A binder that meets the strands of a folded protein faces a problem of mixed chemistry. Backbone groups, hydrocarbon surfaces and charges lie side by side, and each must be repaid for the water it gives up. The target in this case was an NADH:ubiquinone oxidoreductase intermediate-associated protein 30 domain-containing protein from Roseobacteraceae, possibly a single domain of it, and the binder was a nanobody of 125 residues. All structures and outcomes described here were computed, and none rests on a binding measurement.

Target sequence: MAFDLAEDAGGWTGLELDVYGNDERYDLRLRTTRLTRAWQSFRTEFVATAAWTTIKVPFDALEAYRTDASFDASELRRVGVVAVGREFAVDVAVSGVRLY

Starting nanobody: QLQLQESGPGLVKPSETLSLTCTVSGGSVSDRNILWGWIRQPPGKGLEWIGHILSTEVQNYNPSLENRVTISVDTSKNQFSLKLSSVTAADTAVYYCARGDAYRPKLPELDYDYRGQGTLVTVSS

Structure prediction before any mutation:
Amino acid sequence: MAFDLAEDAGGWTGLELDVYGNDERYDLRLRTTRLTRAWQSFRTEFVATAAWTTIKVPFDALEAYRTDASFDASELRRVGVVAVGREFAVDVAVSGVRLY
Amino acid sequence: QLQLQESGPGLVKPSETLSLTCTVSGGSVSDRNILWGWIRQPPGKGLEWIGHILSTEVQNYNPSLENRVTISVDTSKNQFSLKLSSVTAADTAVYYCARGDAYRPKLPELDYDYRGQGTLVTVSS
């Protein structure tokens, strides 16, 4: 699943998300305007517990994937949640995406 | 052998910040496969999960506490910490630090393998 971010994230520390999952590992994948290919992102892992919880993901936790670009929060446009691995059913809900 | 030891003041005044440190020995807070977490047990009540942190500093908090909780990692000291702001008498509890598996977390059961002995923190005038 993915969302567009309408707000300028420059000057913020990271993202907060309210998530409910199935105790499985997921990627948070962020796309910025300077990325040119669909497979490029800035990403980090989190665990989506089988309860509603709030995760805080600092931008400093992000690692570049298949790009030499640096993460620039002022260019952040899209936030995605993607299952890590291929051996479990994807079952995750996201309610609320906030800057912090 | 992994050991977790809580440290910090046992008495905190209302409206102040509760601050605890967990010292890890026999393991590393930098391990990307480990959740480092805090749980508590108020007097006469069950265990309540507070939150956890990964070595990447991705944090996950109990929504009932989220506005007041900060968990952090200090890799140079092999420690992680809890700060709980604006405490009231309802925050009086035995506090435990705990280790969990990042790939199979179970709330409120972060202590699948290991937790500390616990430390009583009393919020009182």
């Amino acid at each position: 699943m993915a969302f567009d971010l309408a707000e300028d994230a420059g000057g913020w520390t990271g993202l907060e998300l309210d998530v409910y999952g199935n105790d499985e590992r997921y990627d948070l994948r962020l796309r910025t305007t300077r990325l040119t290919r669909a497979w490029q992102s800035f990403r980090t892992e989190f665990v989506a517990t089988a309860a509603w919880t709030t995760i805080k993901v600092p931008f400093d936790a992000l690692e570049a994937y298949r790009t030499d670009a640096s993460f620039d929060a002022s260019e952040l446009r899209r936030v995605g949640v993607v299952a890590v691995g291929r051996e479990f059913a994807v079952d995750v809900a996201v309610s609320g995406v906030r800057l912090y | 052998q992994l050991q977790l030891q809580e440290s910090g003041p046992g008495l905190v005044k209302p409206s102040e910040t509760l601050s605890l440190t967990c010292t890890v020995s026999g393991g590393s807070v930098s391990d990307r496969n480990i959740l480092w977490g805090w749980i508590r047990q108020p007097p006469g009540k069950g265990l309540e999960w507070i939150g956890h942190i990964l070595s990447t500093e991705v944090q996950n908090y109990n929504p009932s506490l989220e506005n007041r909780v900060t968990i952090s990692v200090d890799t140079s000291k092999n420690q992680f910490s809890l700060k709980l702001s604006s405490v009231t008498a309802a925050d009086t509890a035995v506090y435990y630090c705990a280790r969990g598996d990042a790939y199979r977390p179970k709330l409120p059961e972060l202590d699948y393998d290991y937790r500390g002995q616990g430390t009583l923190v009393t919020v009182s005038s």

Residues are numbered sequentially along each chain, without an antibody numbering scheme. Each variant was made from, and compared with, the best design up to that point, called the reference. The starting nanobody was the initial reference.

The replacement E57R reversed a charge in CDR2, the nanobody's second binding loop, where Glu57 grazed target Lys56 and Pro58. Predicted binding stayed about the same, and the reference was kept. Arg57 formed a salt bridge with target Asp60, but the pairing brought no evident gain in this setting.

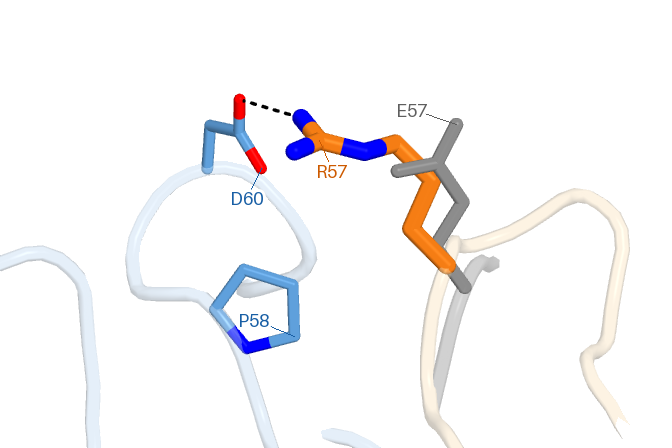
E57R near target Pro58 and Asp60, with the old side chain gray, the new one orange and target residues blue. The close-ups each come from a single predicted structure, whose polar contacts are dashed; the text follows the consensus of the predictions, so the two can differ.

T56G removed the side chain of the neighbouring Thr56, which lay lightly against target Thr44, Pro58 and Ala61. It was predicted to diminish binding. The variant could not be placed reliably on the target, so its contacts were unknown. Glycine may have left the loop too flexible.

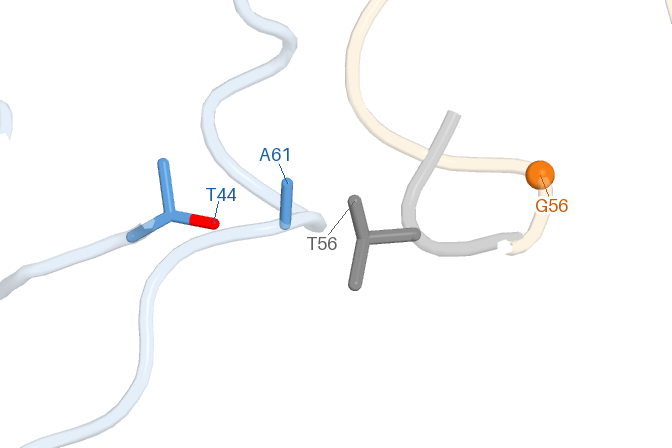
T56G laid onto the reference pose, with target Thr44 and Ala61.

In CDR3, P105V replaced a proline that rested on target Val47. This was predicted to diminish binding, and no dependable arrangement of the complex emerged. Valine is nonpolar too, but it lacks the ring that restrains the backbone, which may have mattered in this design.

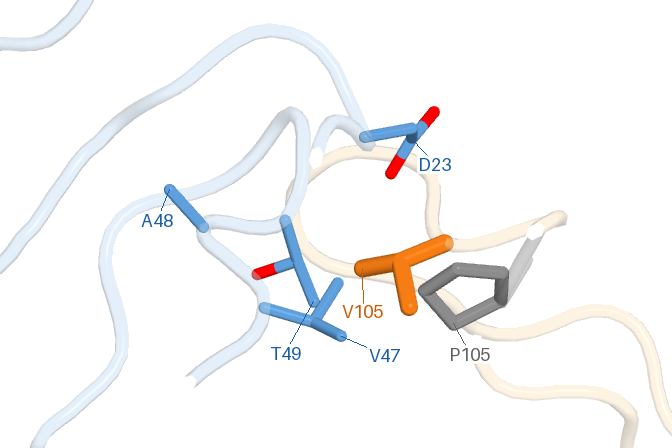
P105V laid onto the reference pose, with target Asp23, Val47, Ala48 and Thr49.

P105L put a longer side chain in place of the same proline opposite target Val47. Predicted binding again diminished, and the binder's position was uncertain. Extra hydrocarbon apparently could not stand in for proline in the starting nanobody.

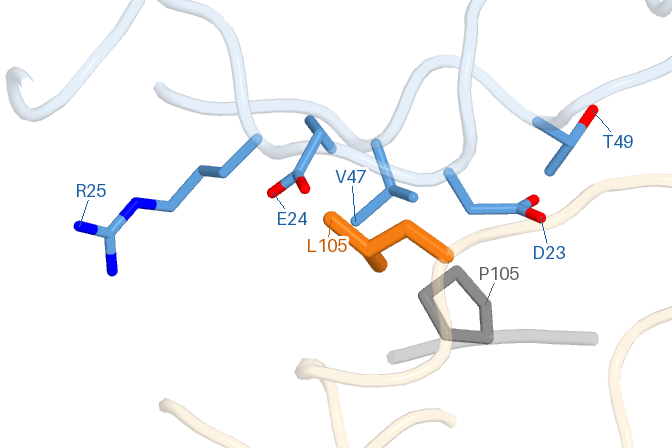
P105L laid onto the reference pose, with target residues including Arg25, Val47 and Thr49.

T56I exchanged the binder threonine beside target Thr44, Pro58 and Ala61 for a larger, wholly nonpolar branched residue. The replacement was predicted to diminish binding and gave no trustworthy geometry. Taken with the glycine variant, this suggested that threonine's modest size or its hydroxyl mattered more than its faint contacts implied.

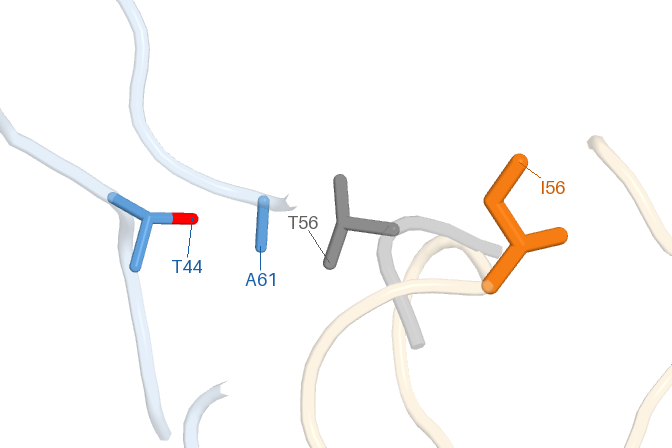
T56I laid onto the reference pose, with target Thr44 and Ala61.

Y103F deleted the hydroxyl of CDR3 Tyr103, a residue that both lay against target Arg25 and hydrogen-bonded to it. Binding was predicted to diminish. The new contacts could not be assigned, but since the ring remained, loss of its polar group was the likely cause.

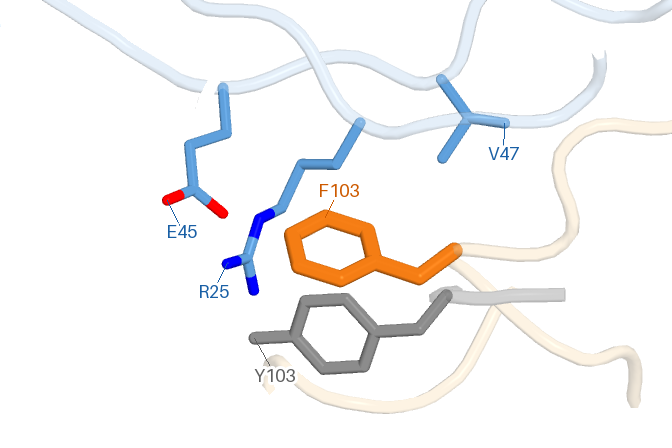
Y103F laid onto the reference pose, with target Arg25, Glu45 and Val47.

V58W enlarged CDR2 Val58, which made a nonpolar contact with target Val57. The calculation indicated diminished binding and left the complex poorly defined. An indole was probably too bulky for a place that accommodated valine.

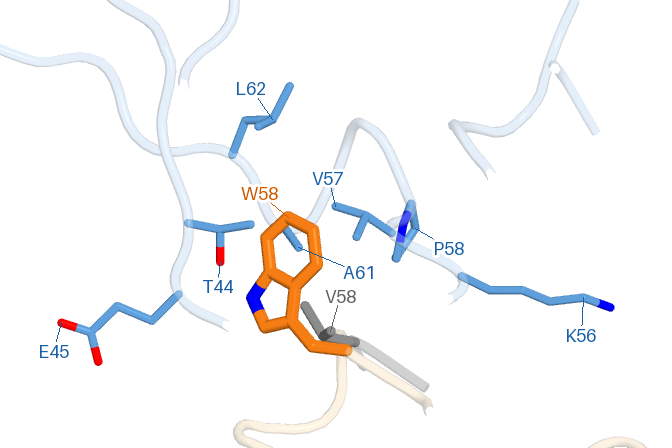
V58W laid onto the reference pose, with target residues including Thr44, Val57, Pro58 and Leu62.

N60T altered CDR2 Asn60, which hydrogen-bonded to target Thr53 and touched Ile55. This replacement was predicted to boost binding, and the variant became the reference. Thr60 gave up the hydrogen bond and fitted against both target residues. Its methyl group plausibly suited this partly nonpolar surface better than an amide, and its branching may have favored the extended backbone with which its neighbours paired to the target strand.

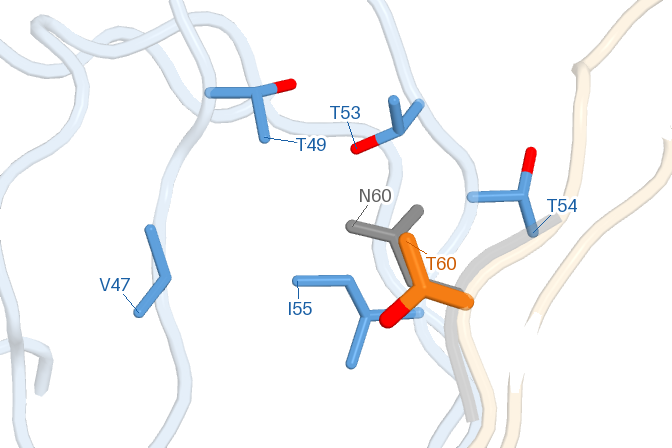
N60T with target residues including Thr53, Thr54 and Ile55.

In CDR1, R32D reversed the charge of Arg32, the salt-bridge partner of target Glu63. It was predicted to diminish binding greatly, and no reliable placement was found. Aspartate would have removed the attraction and brought a negative charge toward an acidic residue, a likely reason for the large loss.

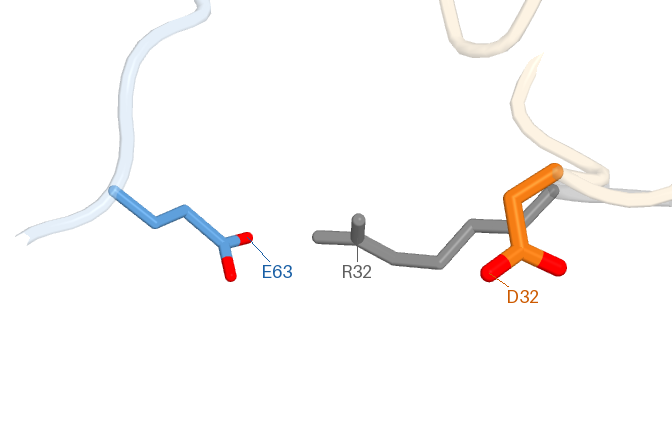
R32D laid onto the reference pose, with target Glu63.

Q59T shortened CDR2 Gln59, which lay along target Lys56 and shared a backbone hydrogen bond with it. Predicted binding diminished. Thr59 kept the backbone bond but lost the packing. Elsewhere, binder Arg32 lost its salt bridge to target Glu63, while binder Tyr103 regained a hydrogen bond to target Arg25 that the current reference lacked. Glutamine's length may have helped to seat the whole nanobody.

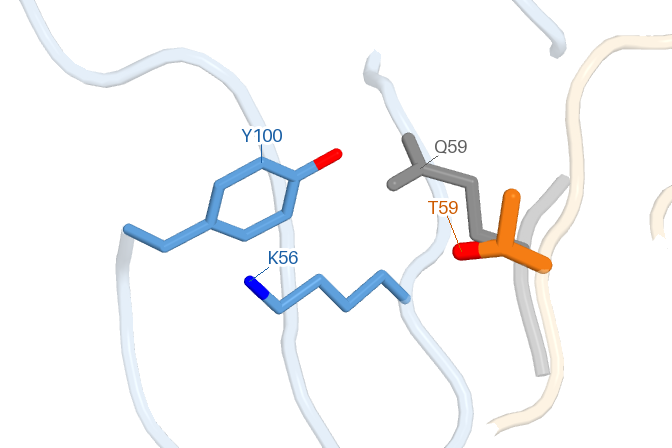
Q59T with target Lys56 and Tyr100.

K106R preserved the positive charge of CDR3 Lys106, which only skimmed target Asp23. The exchange was predicted to diminish binding. Arg106 made the same marginal contact, so the interface offered no explanation.

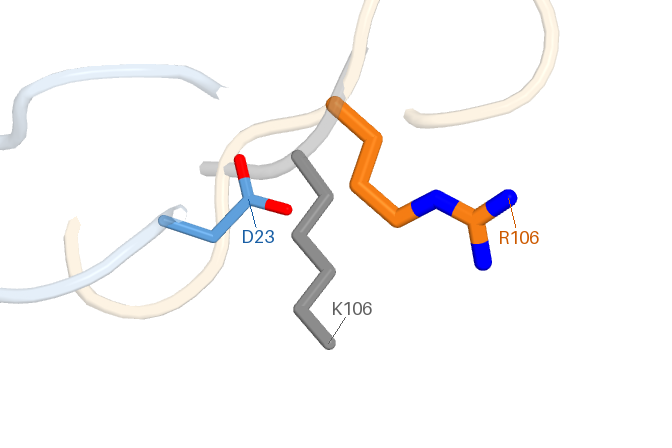
K106R with target Asp23.

E57Y introduced an aromatic ring at binder Glu57, still in slight contact with target Lys56 and Pro58. Binding was predicted to diminish sharply. The contacts of Tyr57 were uncertain, though a bulky neutral ring may have fitted poorly at this position.

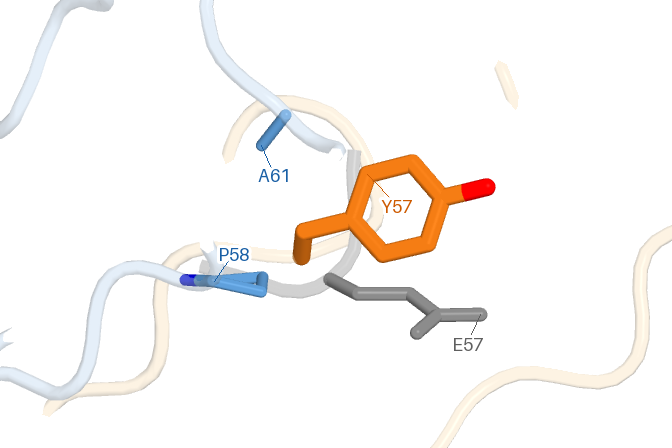
E57Y with target Pro58 and Ala61.

Y61D replaced CDR2 Tyr61, which leaned on target Lys56 and made a backbone hydrogen bond with target Thr54. Predicted binding was essentially unchanged, and the replacement was not carried forward. Asp61 kept the backbone bond and formed a salt bridge with Lys56, while binder Asn67 gained a hydrogen bond to target Glu16. The polar contacts seemed roughly to repay the lost aromatic packing, in keeping with lysine offering both a hydrocarbon stem and a charged tip.

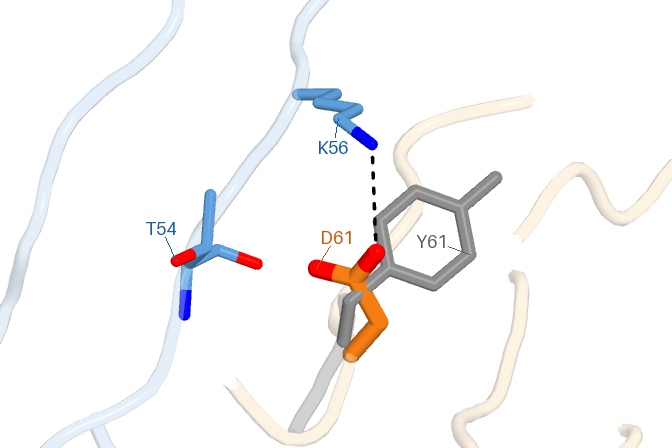
Y61D with target Thr54 and Lys56.

E57R was then made in the reference carrying Thr60, where Glu57 brushed target Lys56 and Pro58. Here it was predicted to boost binding, and the variant became the reference. Arg57 again paired with target Asp60, and binder Val58 now also reached target Thr44. Because the salt bridge had appeared earlier without benefit, its value apparently depended on Thr60, perhaps through a better seating of CDR2.

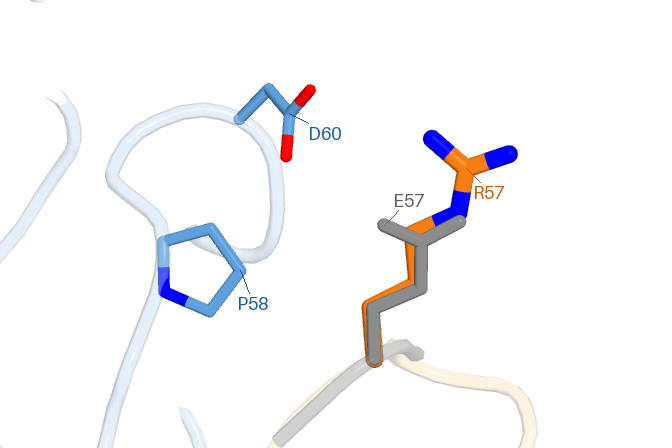
E57R in the Thr60 background, with target Pro58 and Asp60.

L54F enlarged CDR2 Leu54, which had only a glancing contact with target Glu45. It was predicted to diminish binding greatly. Phe54 held no consistent contact with the target, and binder Val69 acquired a backbone hydrogen bond to target Lys56. That new contact suggested that the ring had shifted the binder's orientation.

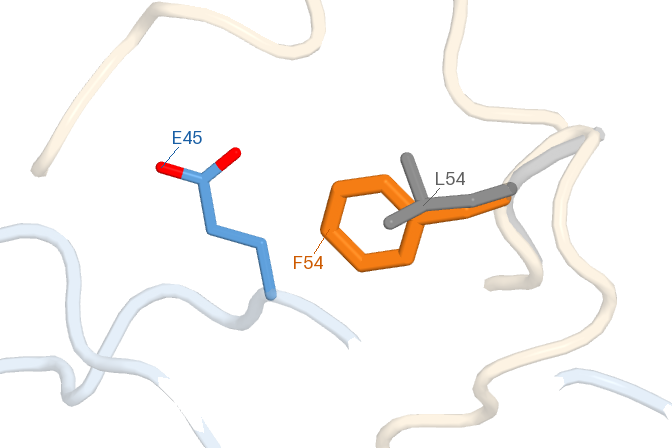
L54F with target Glu45.

P105L was repeated with Arg57 and Thr60 present and the proline still against target Val47. This time predicted binding held about level, and the reference stood. Leu105 had no lasting target contact, but binder Tyr103 now touched Val47. That compensation, or firmer anchoring through CDR2, may explain why a previously harmful replacement was tolerated.

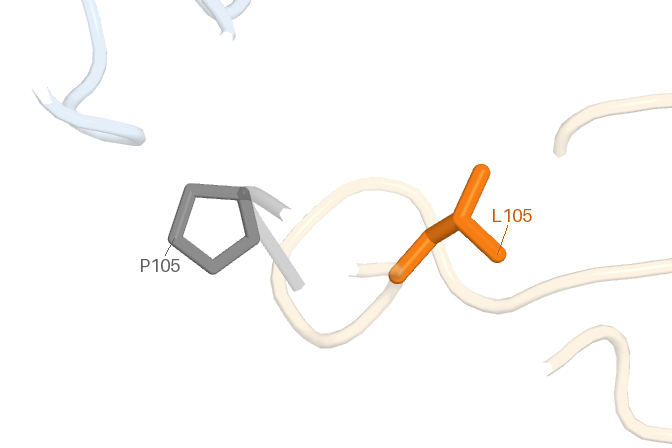
P105L, with the reference binder laid onto the variant's pose.

Y103E placed a carboxylate where the ring of binder Tyr103 rested against target Arg25. The replacement was predicted to diminish binding. Despite their opposite charges, Glu103 scarcely met Arg25, and binder Val58 lost its contact with target Thr44. The arginine appeared to serve better as a surface for a ring than as an ionic partner.

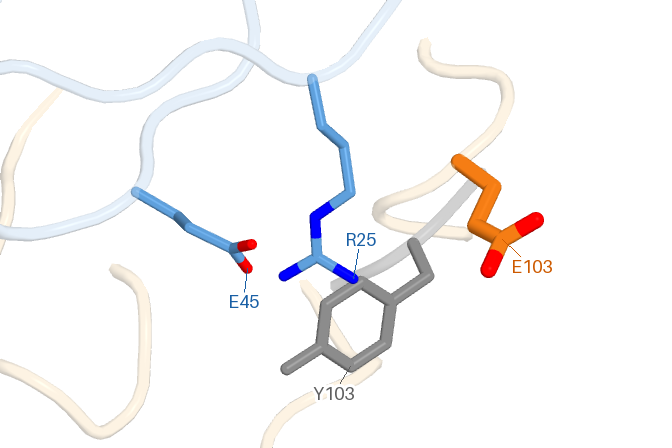
Y103E with target Arg25 and Glu45.

Y103W exchanged the same tyrosine, lying on target Arg25, for tryptophan. This was predicted to boost binding and was carried into the reference. Trp103 spanned target Arg25 and Glu45, and binder Pro105 extended its contact to target Thr49. A broad aromatic face that retained a polar group probably suited the site, a reading consistent with the losses for both phenylalanine and glutamate.

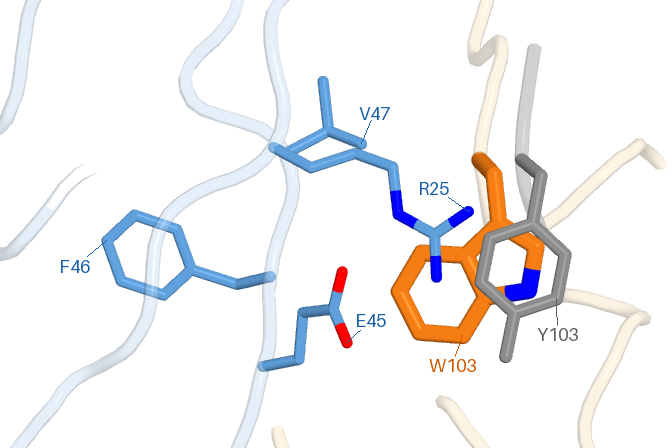
Y103W with target Arg25, Glu45, Phe46 and Val47.

L107I moved the branch point of CDR3 Leu107, which sat against target Thr49. Predicted binding diminished steeply. Ile107 made no persistent target contact, binder Pro105 left target Val47 and Thr49, and binder Pro108 met Val47 instead. Branching next to the backbone seemed to have rearranged the loop, although the two side chains are isomers.

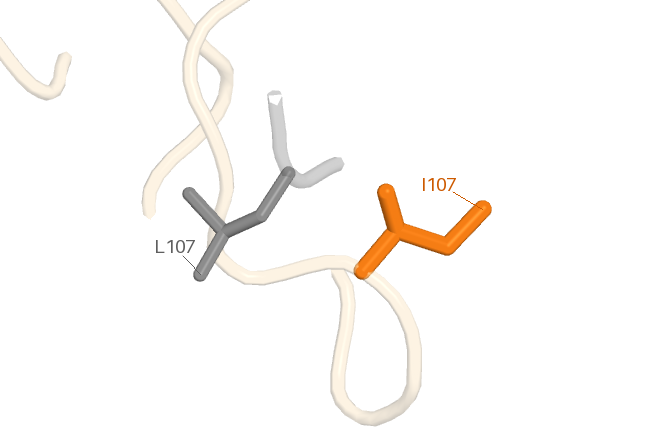
L107I, with the reference binder laid onto the variant's pose.

The best design of the series combined N60T, E57R and Y103W. Together they were predicted to boost binding greatly over the starting nanobody, and the interface was modelled with confidence.

Final nanobody: QLQLQESGPGLVKPSETLSLTCTVSGGSVSDRNILWGWIRQPPGKGLEWIGHILSTRVQTYNPSLENRVTISVDTSKNQFSLKLSSVTAADTAVYYCARGDAWRPKLPELDYDYRGQGTLVTVSS

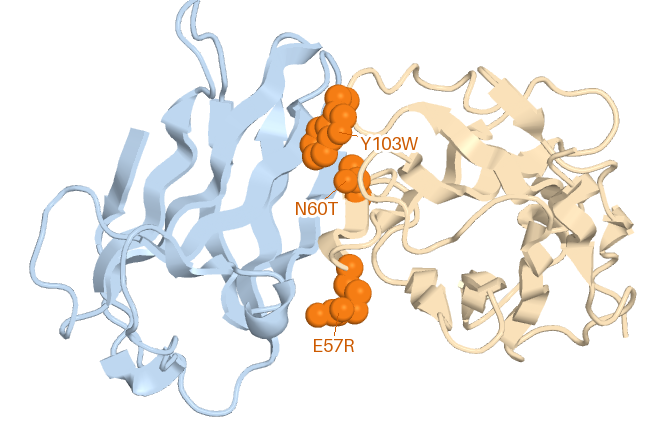
The whole final complex, with the target pale blue, the binder pale orange and the side chains changed by E57R, N60T and Y103W as orange spheres.

The predictions favored a binder that paired its backbone with a target strand, through binder Gln59 with target Lys56 and binder Tyr61 with target Thr54. Along that stretch they favored compact branched side chains, with Val58 against target Thr44 and Val57, and Thr60 against target Thr53 and Ile55. Binder position 59 did better with the longer glutamine, whereas position 61 could meet Lys56 with either a ring or a carboxylate. Framework Trp49, Pro63 and Glu66 covered the target from Trp52 to Thr54 but were not varied, so their worth was untested, as was any cost of Glu66 lying near the like charge of target Glu16.

Around this core, the predictions favored arginine at binder positions 32 and 57, facing target Glu63 and Asp60, although Arg57 helped only once Thr60 was present. In CDR3 they favored tryptophan at 103 over target Arg25 and Glu45, proline at 105 on target Val47 and Thr49, and leucine at 107 on Thr49. They weighed most heavily against an acid at binder position 32, the aromatic rings tried at 54 and 57, and isoleucine at 107. They also disfavored tryptophan at 58, phenylalanine or glutamate at 103, and the replacements tried for Thr56 and Lys106, so slight contact with the target did not mean that a binder position was free to change.